# Designing a nanobody against MICA_1917

The target was the UPF0235 protein MICA_1917 from Micavibrio aeruginosavorus.

Target sequence: MARNNDLNGAVLHIRLSPGASSDGFRGWMTDEQGRDVLKISVTAIAENGKANEALIKLLSKTLKHPKTAIEIRSGHTDRNKVLYFDGLAADTLASRLPR

Starting nanobody, numbered sequentially along the chain: EVQLQASGGGLVQAGGSLRLSCAASGRTSSLFKMAWFRQAPGKEREFVTAINLFGGTPSYTDSVKGRFTISRDNAKNTVYLEMNSLKPEDTAVYYCATTLGYSPRAVSDESAYDYWGQGTQVTVSS

Folding the sequences together gives this model.
Amino acid sequence: MARNNDLNGAVLHIRLSPGASSDGFRGWMTDEQGRDVLKISVTAIAENGKANEALIKLLSKTLKHPKTAIEIRSGHTDRNKVLYFDGLAADTLASRLPR
Amino acid sequence: EVQLQASGGGLVQAGGSLRLSCAASGRTSSLFKMAWFRQAPGKEREFVTAINLFGGTPSYTDSVKGRFTISRDNAKNTVYLEMNSLKPEDTAVYYCATTLGYSPRAVSDESAYDYWGQGTQVTVSS
């Protein structure tokens, strides 16, 4: 049974809040499509890709995964984003995400 | 490998209440989400409710909102389903299920769930 099926990476749905007082993970929510979504705040503003860059940096540090292997697959200009982590196993993603 | 034990079913009159339990054992450290599904005779199994073990607001199918409450006890690796104001339409075998690690699939998608319990029968008489 495939829950985070991929050939060489993992997928994560997130909701980004730019311009926050601090960078951080804000817990889980369920989106309109019934998916688990991780809420993430960054201090960077939503301008010239700054918030997306801060998001990738935060995730790279947290997951110990190279920034160049983190892709925003959808939602580049949307708070709701789908991320792909090339070369990261789904179990490793799950174990490194904050509780 | 994770084993799920569902319990607490029984026969109850319409308007009554039951509390189901689903206890997980085995390699439980990677469990992410636990859910209840149900299957009435002659029907496809359907989603009832799910809870993310890391927090957030639980999900409910519309027909049970306000009547059913899911809760968790992470120390015991157990989730509970409080079922109130039961209707004959709630008669079904109730199955608990869990995901190992994060799944990007909808909470209602059966294919997201890696381990399933044996089920417990709930019968609501009119």
């Amino acid at each position: 049974m495939a829950r985070n099926n991929d050939l060489n990476g993992a997928v994560l749905h997130i909701r980004l809040s730019p311009g926050a007082s601090s960078d951080g993970f804000r817990g889980w929510m369920t989106d309109e499509q019934g998916r688990d979504v991780l809420k993430i705040s960054v201090t960077a503003i939503a301008e010239n890709g700054k918030a997306n860059e801060a998001l990738i940096k935060l995730l790279s540090k947290t997951l110990k995964h190279p920034k160049t292997a983190i892709e925003i697959r959808s939602g580049h200009t949307d708070r709701n984003k789908v991320l792909y982590f090339d070369g990261l196993a789904a179990d490793t993603l799950a174990s490194r995400l904050p509780r | 490998e994770v084993q799920l034990q569902a319990s607490g079913g029984g026969l109850v009159q319409a308007g009554g209440s039951l509390r189901l339990s689903c206890a997980a054992s085995g390699r439980t450290s990677s469990l992410f989400k636990m859910a209840w599904f149900r299957q009435a005779p002659g029907k496809e199994r359907e989603f009832v409710t799910a809870i993310n073990l890391f927090g957030g607001t639980p999900s409910y199918t519309d027909s049970v909102k306000g009547r059913f409450t899911i809760s968790r006890d992470n120390a015991k690796n157990t989730v509970y389903l409080e079922m109130n104001s039961l209707k004959p339409e709630d008669t079904a075998v109730y199955y608990c299920a869990t995901t190992l690690g994060y799944s990007p699939r909808a909470v209602s998608d059966e294919s997201a769930y890696d381990y399933w319990g044996q089920g417990t029968q709930v019968t609501v008489s009119s």

All structures and outcomes here were predicted by computer, and none was tested in an experiment.

## Step 1: G101->S/A112->G/D114->E

The binder was changed by G101->S/A112->G/D114->E, and what followed was weaker predicted binding. In the binder's CDR3, D114 had formed a salt bridge with target R3, whereas E114 only grazed target R35. S101 settled against target V11 and H13, G112 made no lasting contact, and the nanobody adopted a different pose. The lost salt bridge may have mattered, but no swap was isolated, and the starting design was kept.

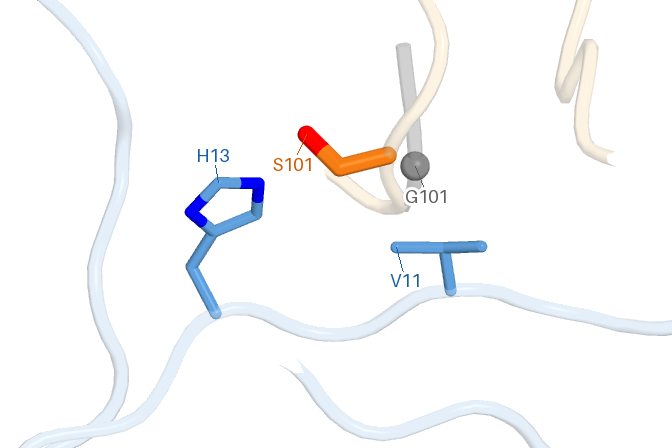
G101->S with target V11 and H13, the old binder overlaid on the new pose, showing the old side chain in gray, the new in orange and target residues in blue. These views use one predicted model apiece and draw its polar contacts as dashes; the discussion ignores those that don't recur across predictions.

## Step 2: F32->D/K33->R/L100->V

F32->D/K33->R/L100->V left predicted binding about unchanged. In the binder's CDR1, F32 had rested against target W28 and D36, while K33 paired with the charge of that aspartate. These contacts vanished in a new pose, where D32 brushed target A90 and V100 brushed target H13 and R35. Such sparse contacts did not explain why the variant held level. It was not adopted.

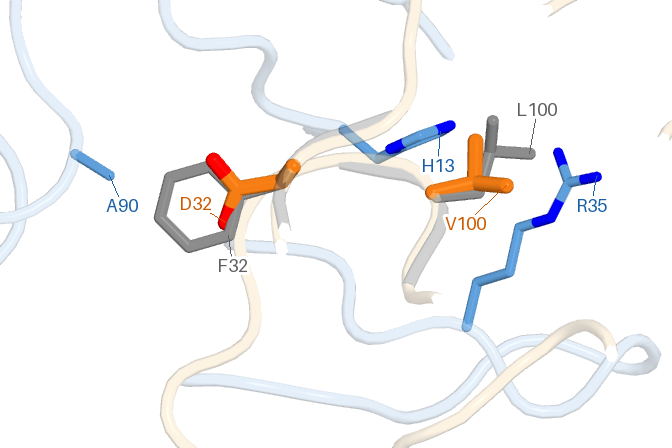
F32->D/L100->V with target H13, R35 and A90, the old binder overlaid on the new pose.

## Step 3: F32->Y

The bottom line on F32->Y was far poorer predicted binding. Tyrosine added only a hydroxyl to the ring that had lain against target W28 and D36, yet the binder could no longer be placed reliably. The site may have lacked room for that oxygen, or a suitably positioned hydrogen-bond partner. F32 stayed.

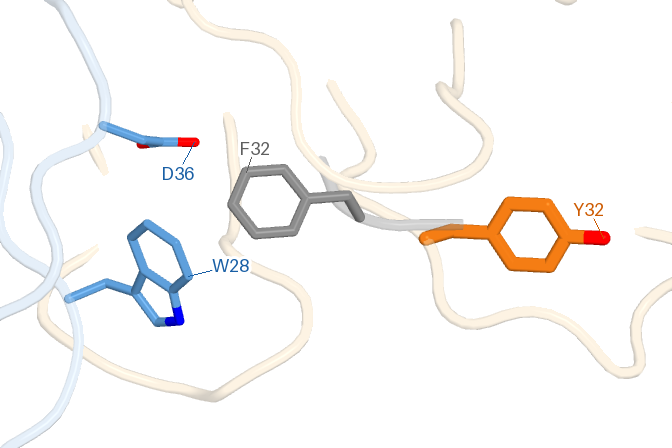
F32->Y with target W28 and D36.

## Step 4: R105->F

After R105->F, the binder was expected to match the best design so far in affinity. The CDR3 arginine had skimmed target R3, G34 and R35, and phenylalanine likewise only skimmed the last two. Binder Y102 gained contact with target H13. Removing a positive charge near two target arginines was apparently not enough to help, and the swap was set aside.

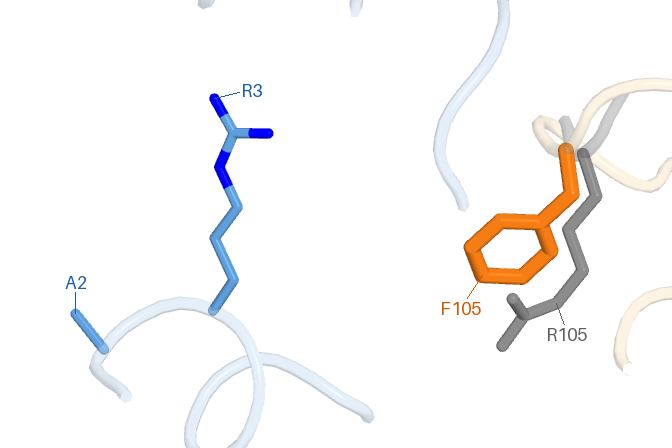
R105->F with target A2 and R3.

## Step 5: Y102->R/S103->G/V107->L

Y102->R/S103->G/V107->L gave a binder predicted to be far looser than the best design so far. Binder Y102 had nestled against target L12, W28 and D36 and hydrogen-bonded to the backbone of target H13 and D36. Binder V107 had shared a backbone hydrogen bond with target G34, while S103 made little contact. The variant had no dependable binding arrangement and was dropped. Losing the tyrosine was a plausible cause, though the effects could not be separated here.

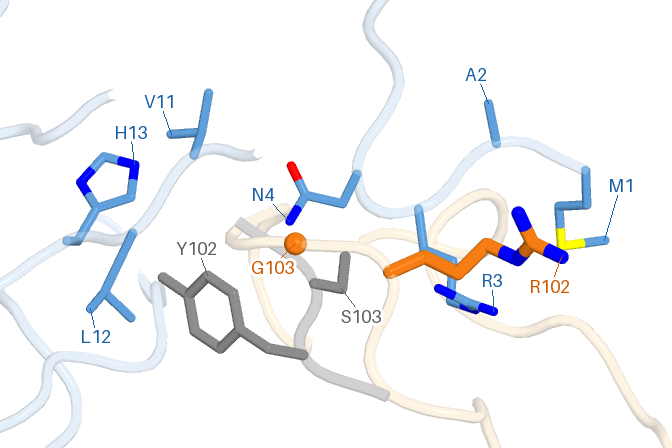
Y102->R/S103->G with target M1 to N4 and V11 to H13, the variant overlaid on the earlier pose.

## Step 6: Y102->S

The Y102->S variant was predicted to bind far less tightly than the best design so far. This swap alone left the binder's placement uncertain. Serine kept a hydroxyl, but it had no ring to cover target L12 and W28 and was presumably too short to reach the backbone that tyrosine had bonded to. Y102 was retained.

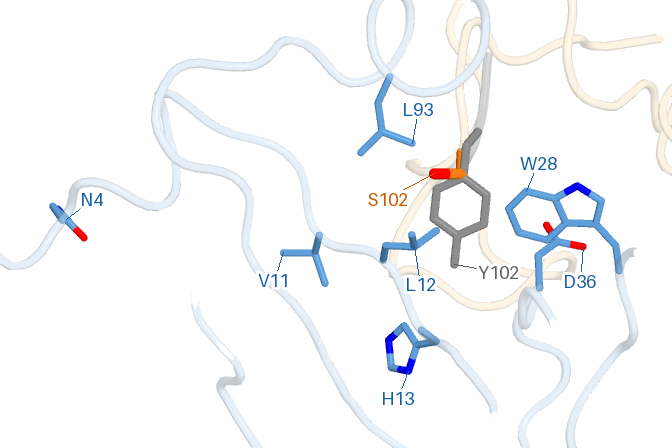
Y102->S with target residues including L12, H13, W28 and D36.

## Step 7: R105->L

The binder was changed by R105->L, and predicted binding improved. Where arginine had made only glancing contacts, leucine lay against target M1 and R3. The loop also engaged elsewhere: the backbone of binder Y102 bonded to target N4, and binder P104 gained contact with target M1 and a backbone hydrogen bond to target H13.

Since phenylalanine had removed the same charge without benefit, leucine's smaller, branched shape probably mattered. This became the best design so far.

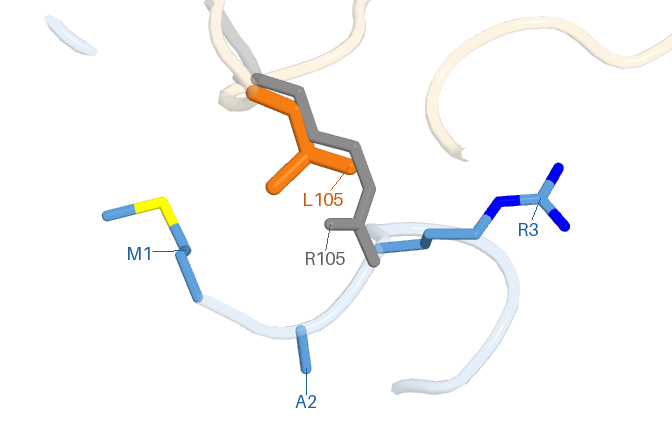
R105->L with target M1, A2 and R3.

## Step 8: L31->I/F54->Y/Y102->F

L31->I/F54->Y/Y102->F weakened predicted binding. Binder F102 still lay among target L12, W28, D36 and L93, but without a hydroxyl it lost the bonds to the backbone of target H13 and D36. In CDR2, Y54 kept the contacts with target W28 and R99 and added a hydrogen bond to the latter. Binder I31 had no lasting contact, and V107 switched its backbone bond from target G34 to Q33. The missing hydroxyl was one possible cause among these changes, and none was kept.

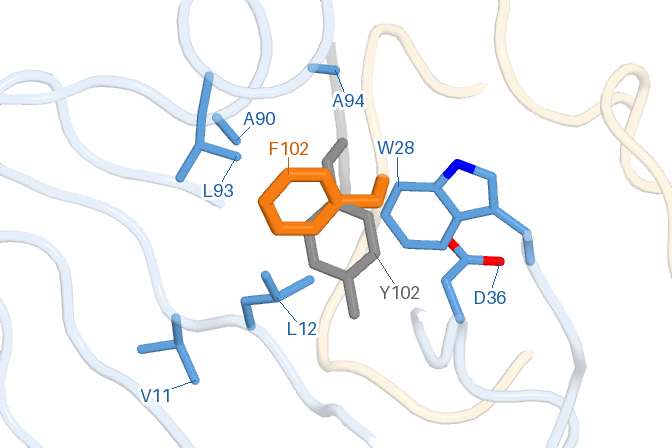
Y102->F with target residues including L12, W28, D36, A90 and L93.

## Step 9: F32->V/G56->F/S59->Q

For F32->V/G56->F/S59->Q, the result was far poorer predicted binding. Binder F56 now leaned on target W28 and D36, and Q59 on target G34. However, V32 lost most of the contact that phenylalanine had made, binder N52 lost its hydrogen bond to target D36, and Y102 let go of target N4 and L93. The new contacts apparently could not replace the established ones, and the variant was discarded.

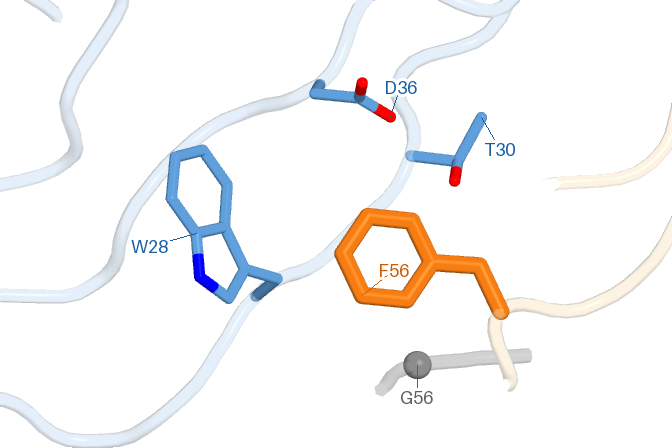
G56->F with target W28, T30 and D36.

## Step 10: G101->R

After G101->R, the binder showed a predicted gain in affinity over the best design so far. Glycine had scarcely reached the target helix at A90, D91 and A94. Arginine was long enough to form a salt bridge with target D91, the likely source of the gain.

Binder S30 and F32 also engaged target R99, and F54 formed a backbone hydrogen bond with target W28. Binder Y102 gave up its contact with target V11 and its bonds to target N4 and D36. R101 was carried forward alongside L105.

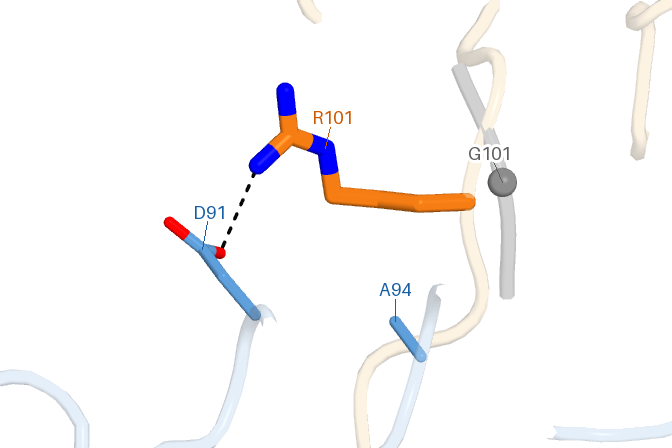
G101->R with target D91 and A94, the old binder overlaid on the new pose.

## Step 11: K33->R

K33->R gave a binder computed to be on par with the best design so far. Lysine and arginine each formed a salt bridge with target D36, suggesting that either positive group could serve. The swap was not adopted at this step.

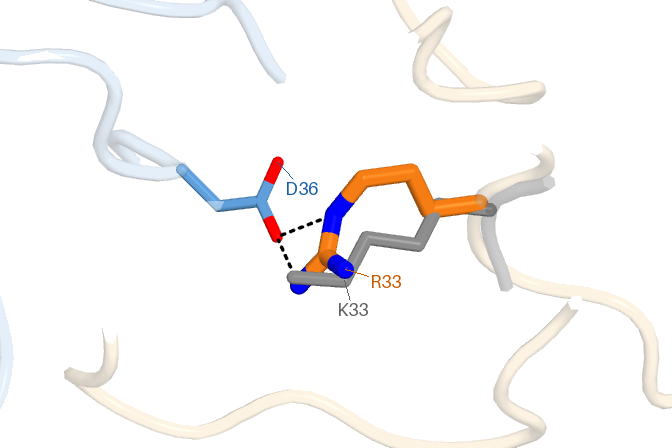
K33->R with target D36.

## Step 12: L31->A

The L31->A variant was predicted to bind less tightly than the best design so far. Both residues hardly reached target R99, so direct contact did not explain the loss. Binder F54 lost its backbone bond with target W28, although R101 gained contact with target A94. Leucine may have supported the shape of the binder's loops, and it stayed.

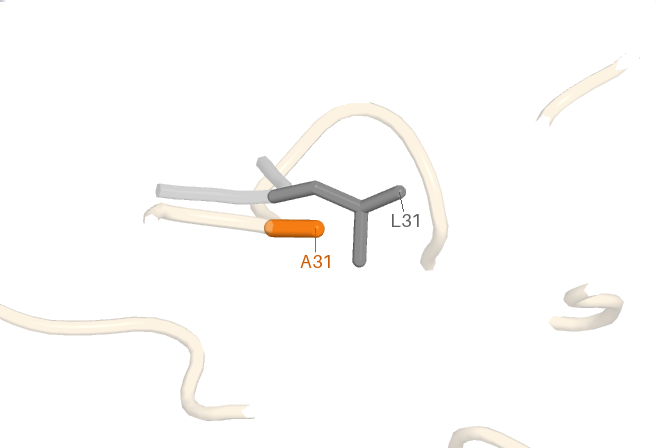
L31->A, with no target residue near enough to be drawn.

## Step 13: K33->R/F54->W/T99->I

The binder was changed by K33->R/F54->W/T99->I, and stronger predicted binding followed. Binder W54 spanned target W28, P98 and R99, adding P98 to phenylalanine's partners but losing the backbone bond with W28. Binder R33 kept the salt bridge with target D36, and I99, like the threonine before it, made no lasting contact. Binder R101 gained target A94, while S30 and F32 released target R99 and N52 released target W28.

Because K33->R alone had been neutral, the broader tryptophan ring was a reasonable explanation, but an internal effect of I99 or a joint effect remained possible. All three swaps were carried forward.

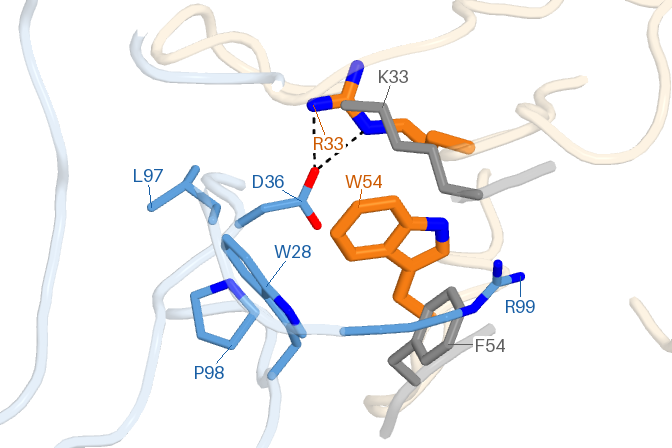
F54->W/K33->R with target W28, D36, L97, P98 and R99.

## Step 14: Y102->V

Y102->V greatly weakened predicted binding. Tyrosine had fitted among target L12, W28, D36, L93 and L97 while bonding to the backbone of target H13. Valine reached only target W28 and A94, and neighboring contacts shifted, with binder W54 losing target P98. A small hydrophobic residue apparently could not stand in for the long ring and its polar tip. Y102 stayed.

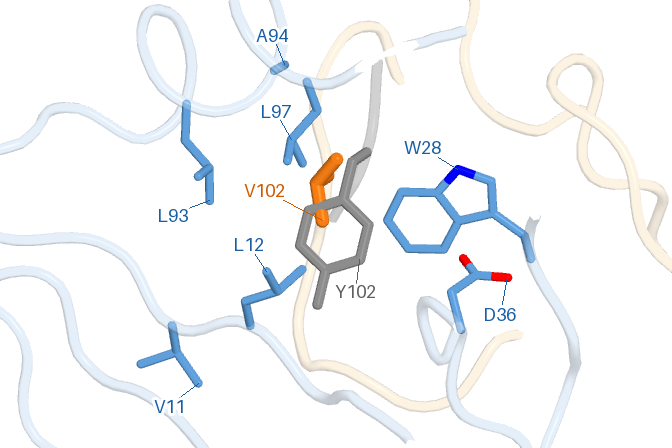
Y102->V with target residues including L12, W28, D36, L93, A94 and L97.

## Step 15: W54->Y/G55->W/S111->F

The bottom line on W54->Y/G55->W/S111->F was much poorer predicted binding. Binder Y54 held target R99, with a hydrogen bond, but lost target W28 and P98. W55 moved onto target W28 and D36 and bonded to target T30, while F111 only grazed target R3. Meanwhile binder F32 lost target W28, and N52 lost its bond to target D36. As in step 9, bulk replacing a CDR2 glycine may have displaced useful contacts. The variant was dropped.

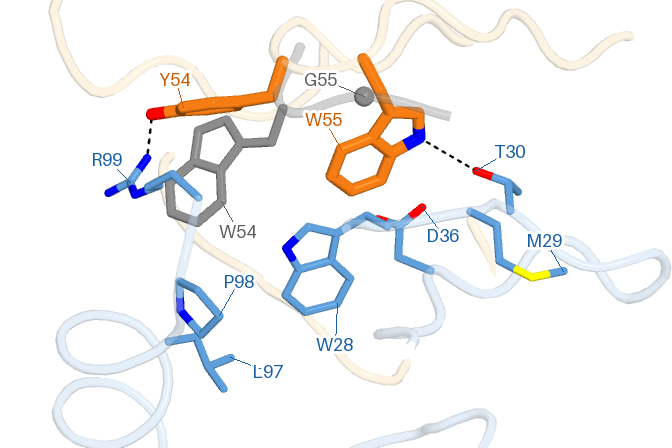
W54->Y/G55->W with target residues including W28, T30, D36, P98 and R99.

## Step 16: F32->I/S103->Q/A106->L

After F32->I/S103->Q/A106->L, the binder showed a large loss in predicted affinity relative to the best design so far. Binder I32 lost target W28 and only brushed D36. Position 103 still made no lasting contact, and L106 came to rest against target R35, which alanine had just skimmed. Loss of the flat F32 ring was the likeliest cause, though it was not isolated. None of the swaps was kept.

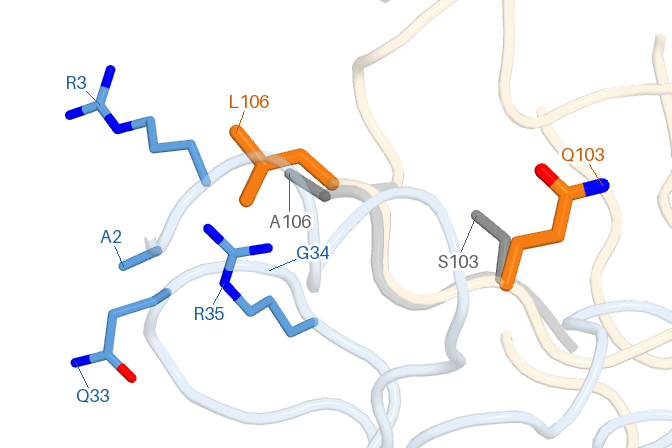
A106->L/S103->Q with target A2, R3, Q33, G34 and R35.

## Step 17: R33->Y/L105->P/V107->T

R33->Y/L105->P/V107->T gave a binder expected to be far looser than the best design so far. No reliable complex emerged. Tyrosine removed the charge that had paired with target D36. Binder L105 by then touched target R3 and R35 only lightly, but proline could have distorted the loop, and threonine put a polar group where valine had met target G34. Any of these might have contributed, and all were discarded.

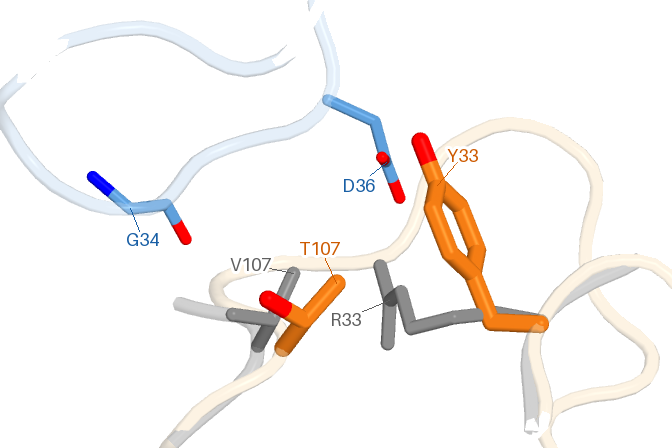
R33->Y/V107->T with target G34 and D36, the variant overlaid on the earlier pose.

## Step 18: S59->Q

The S59->Q variant was predicted to bind about as tightly as the best design so far. The longer glutamine turned a faint contact with target T30 into a closer one without evident benefit, and it was not kept. Although the background had changed, this suggested that the loss in step 9 came mainly from the other swaps.

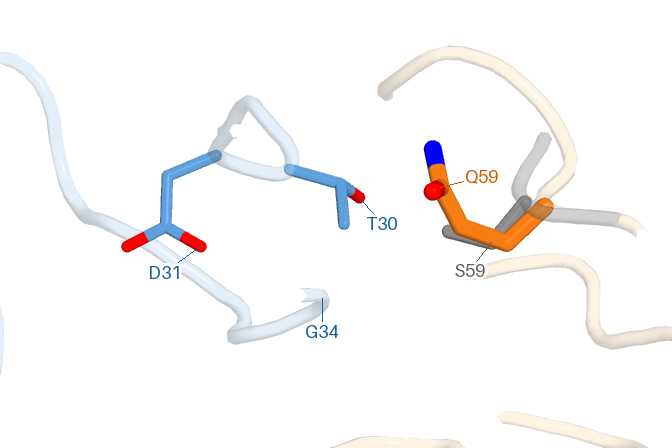
S59->Q with target T30, D31 and G34.

## Step 19: A106->V

The binder was changed by A106->V, with no net effect on predicted binding. Alanine had skimmed target Q33, G34 and R35. Valine sat more closely against target R35, and binder N52 drew against target D36. Extra contact here seemed to add little, so A106 stayed.

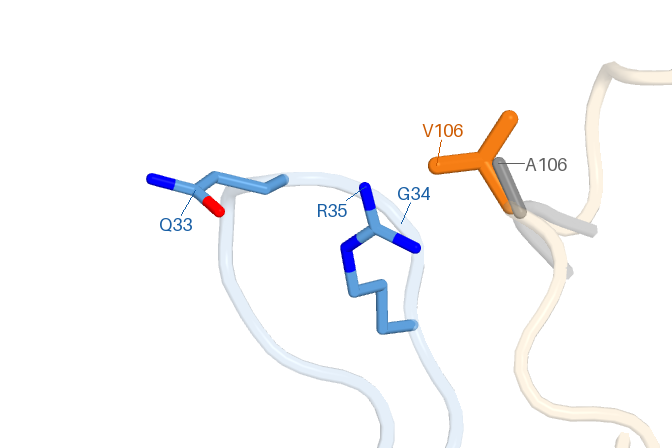
A106->V with target Q33, G34 and R35.

## The resulting design and what the target favored

The best design overall came from step 13 and carried K33->R/F54->W/T99->I/G101->R/R105->L. It was predicted to bind far better than the starting nanobody, with a confidently modelled interface.

Final sequence: EVQLQASGGGLVQAGGSLRLSCAASGRTSSLFRMAWFRQAPGKEREFVTAINLWGGTPSYTDSVKGRFTISRDNAKNTVYLEMNSLKPEDTAVYYCATILRYSPLAVSDESAYDYWGQGTQVTVSS

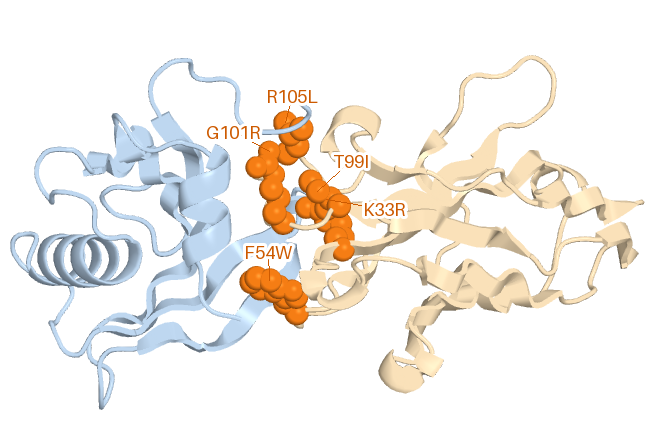
The whole final complex, with the target in pale blue, the binder in pale orange and the side chains that differ from the start as orange spheres.

The predictions favored a cluster of binder aromatics around target W28. Position 102 called for tyrosine, its ring among the target's leucines and its hydroxyl bonded to the backbone of target H13. Position 32 called for phenylalanine, with even tyrosine strongly disfavored. Tryptophan at 54 extended the cluster to target P98, although its benefit was seen only in combination.

Around this core, the predictions favored positive charges facing the target's aspartates: lysine or arginine at binder 33 for target D36, and arginine at binder 101 for target D91. Binder N52 added a hydrogen bond to target D36, and the backbones of binder T57, P104 and V107 bonded to target T30, R35 and G34, respectively. Leucine was preferred at binder 31 and 105, despite little direct contact in the later designs.

The clearest things to avoid were shrinking binder Y102 and adding a hydroxyl to F32. Aliphatic residues at binder 32 and bulky rings in place of G55 or G56 also appeared only in variants predicted to bind far worse, though always alongside other swaps. Modestly larger side chains at binder 59 and 106 added contact without predicted gain. Overall, the predictions favored additions that left the core around target W28 and D36 intact.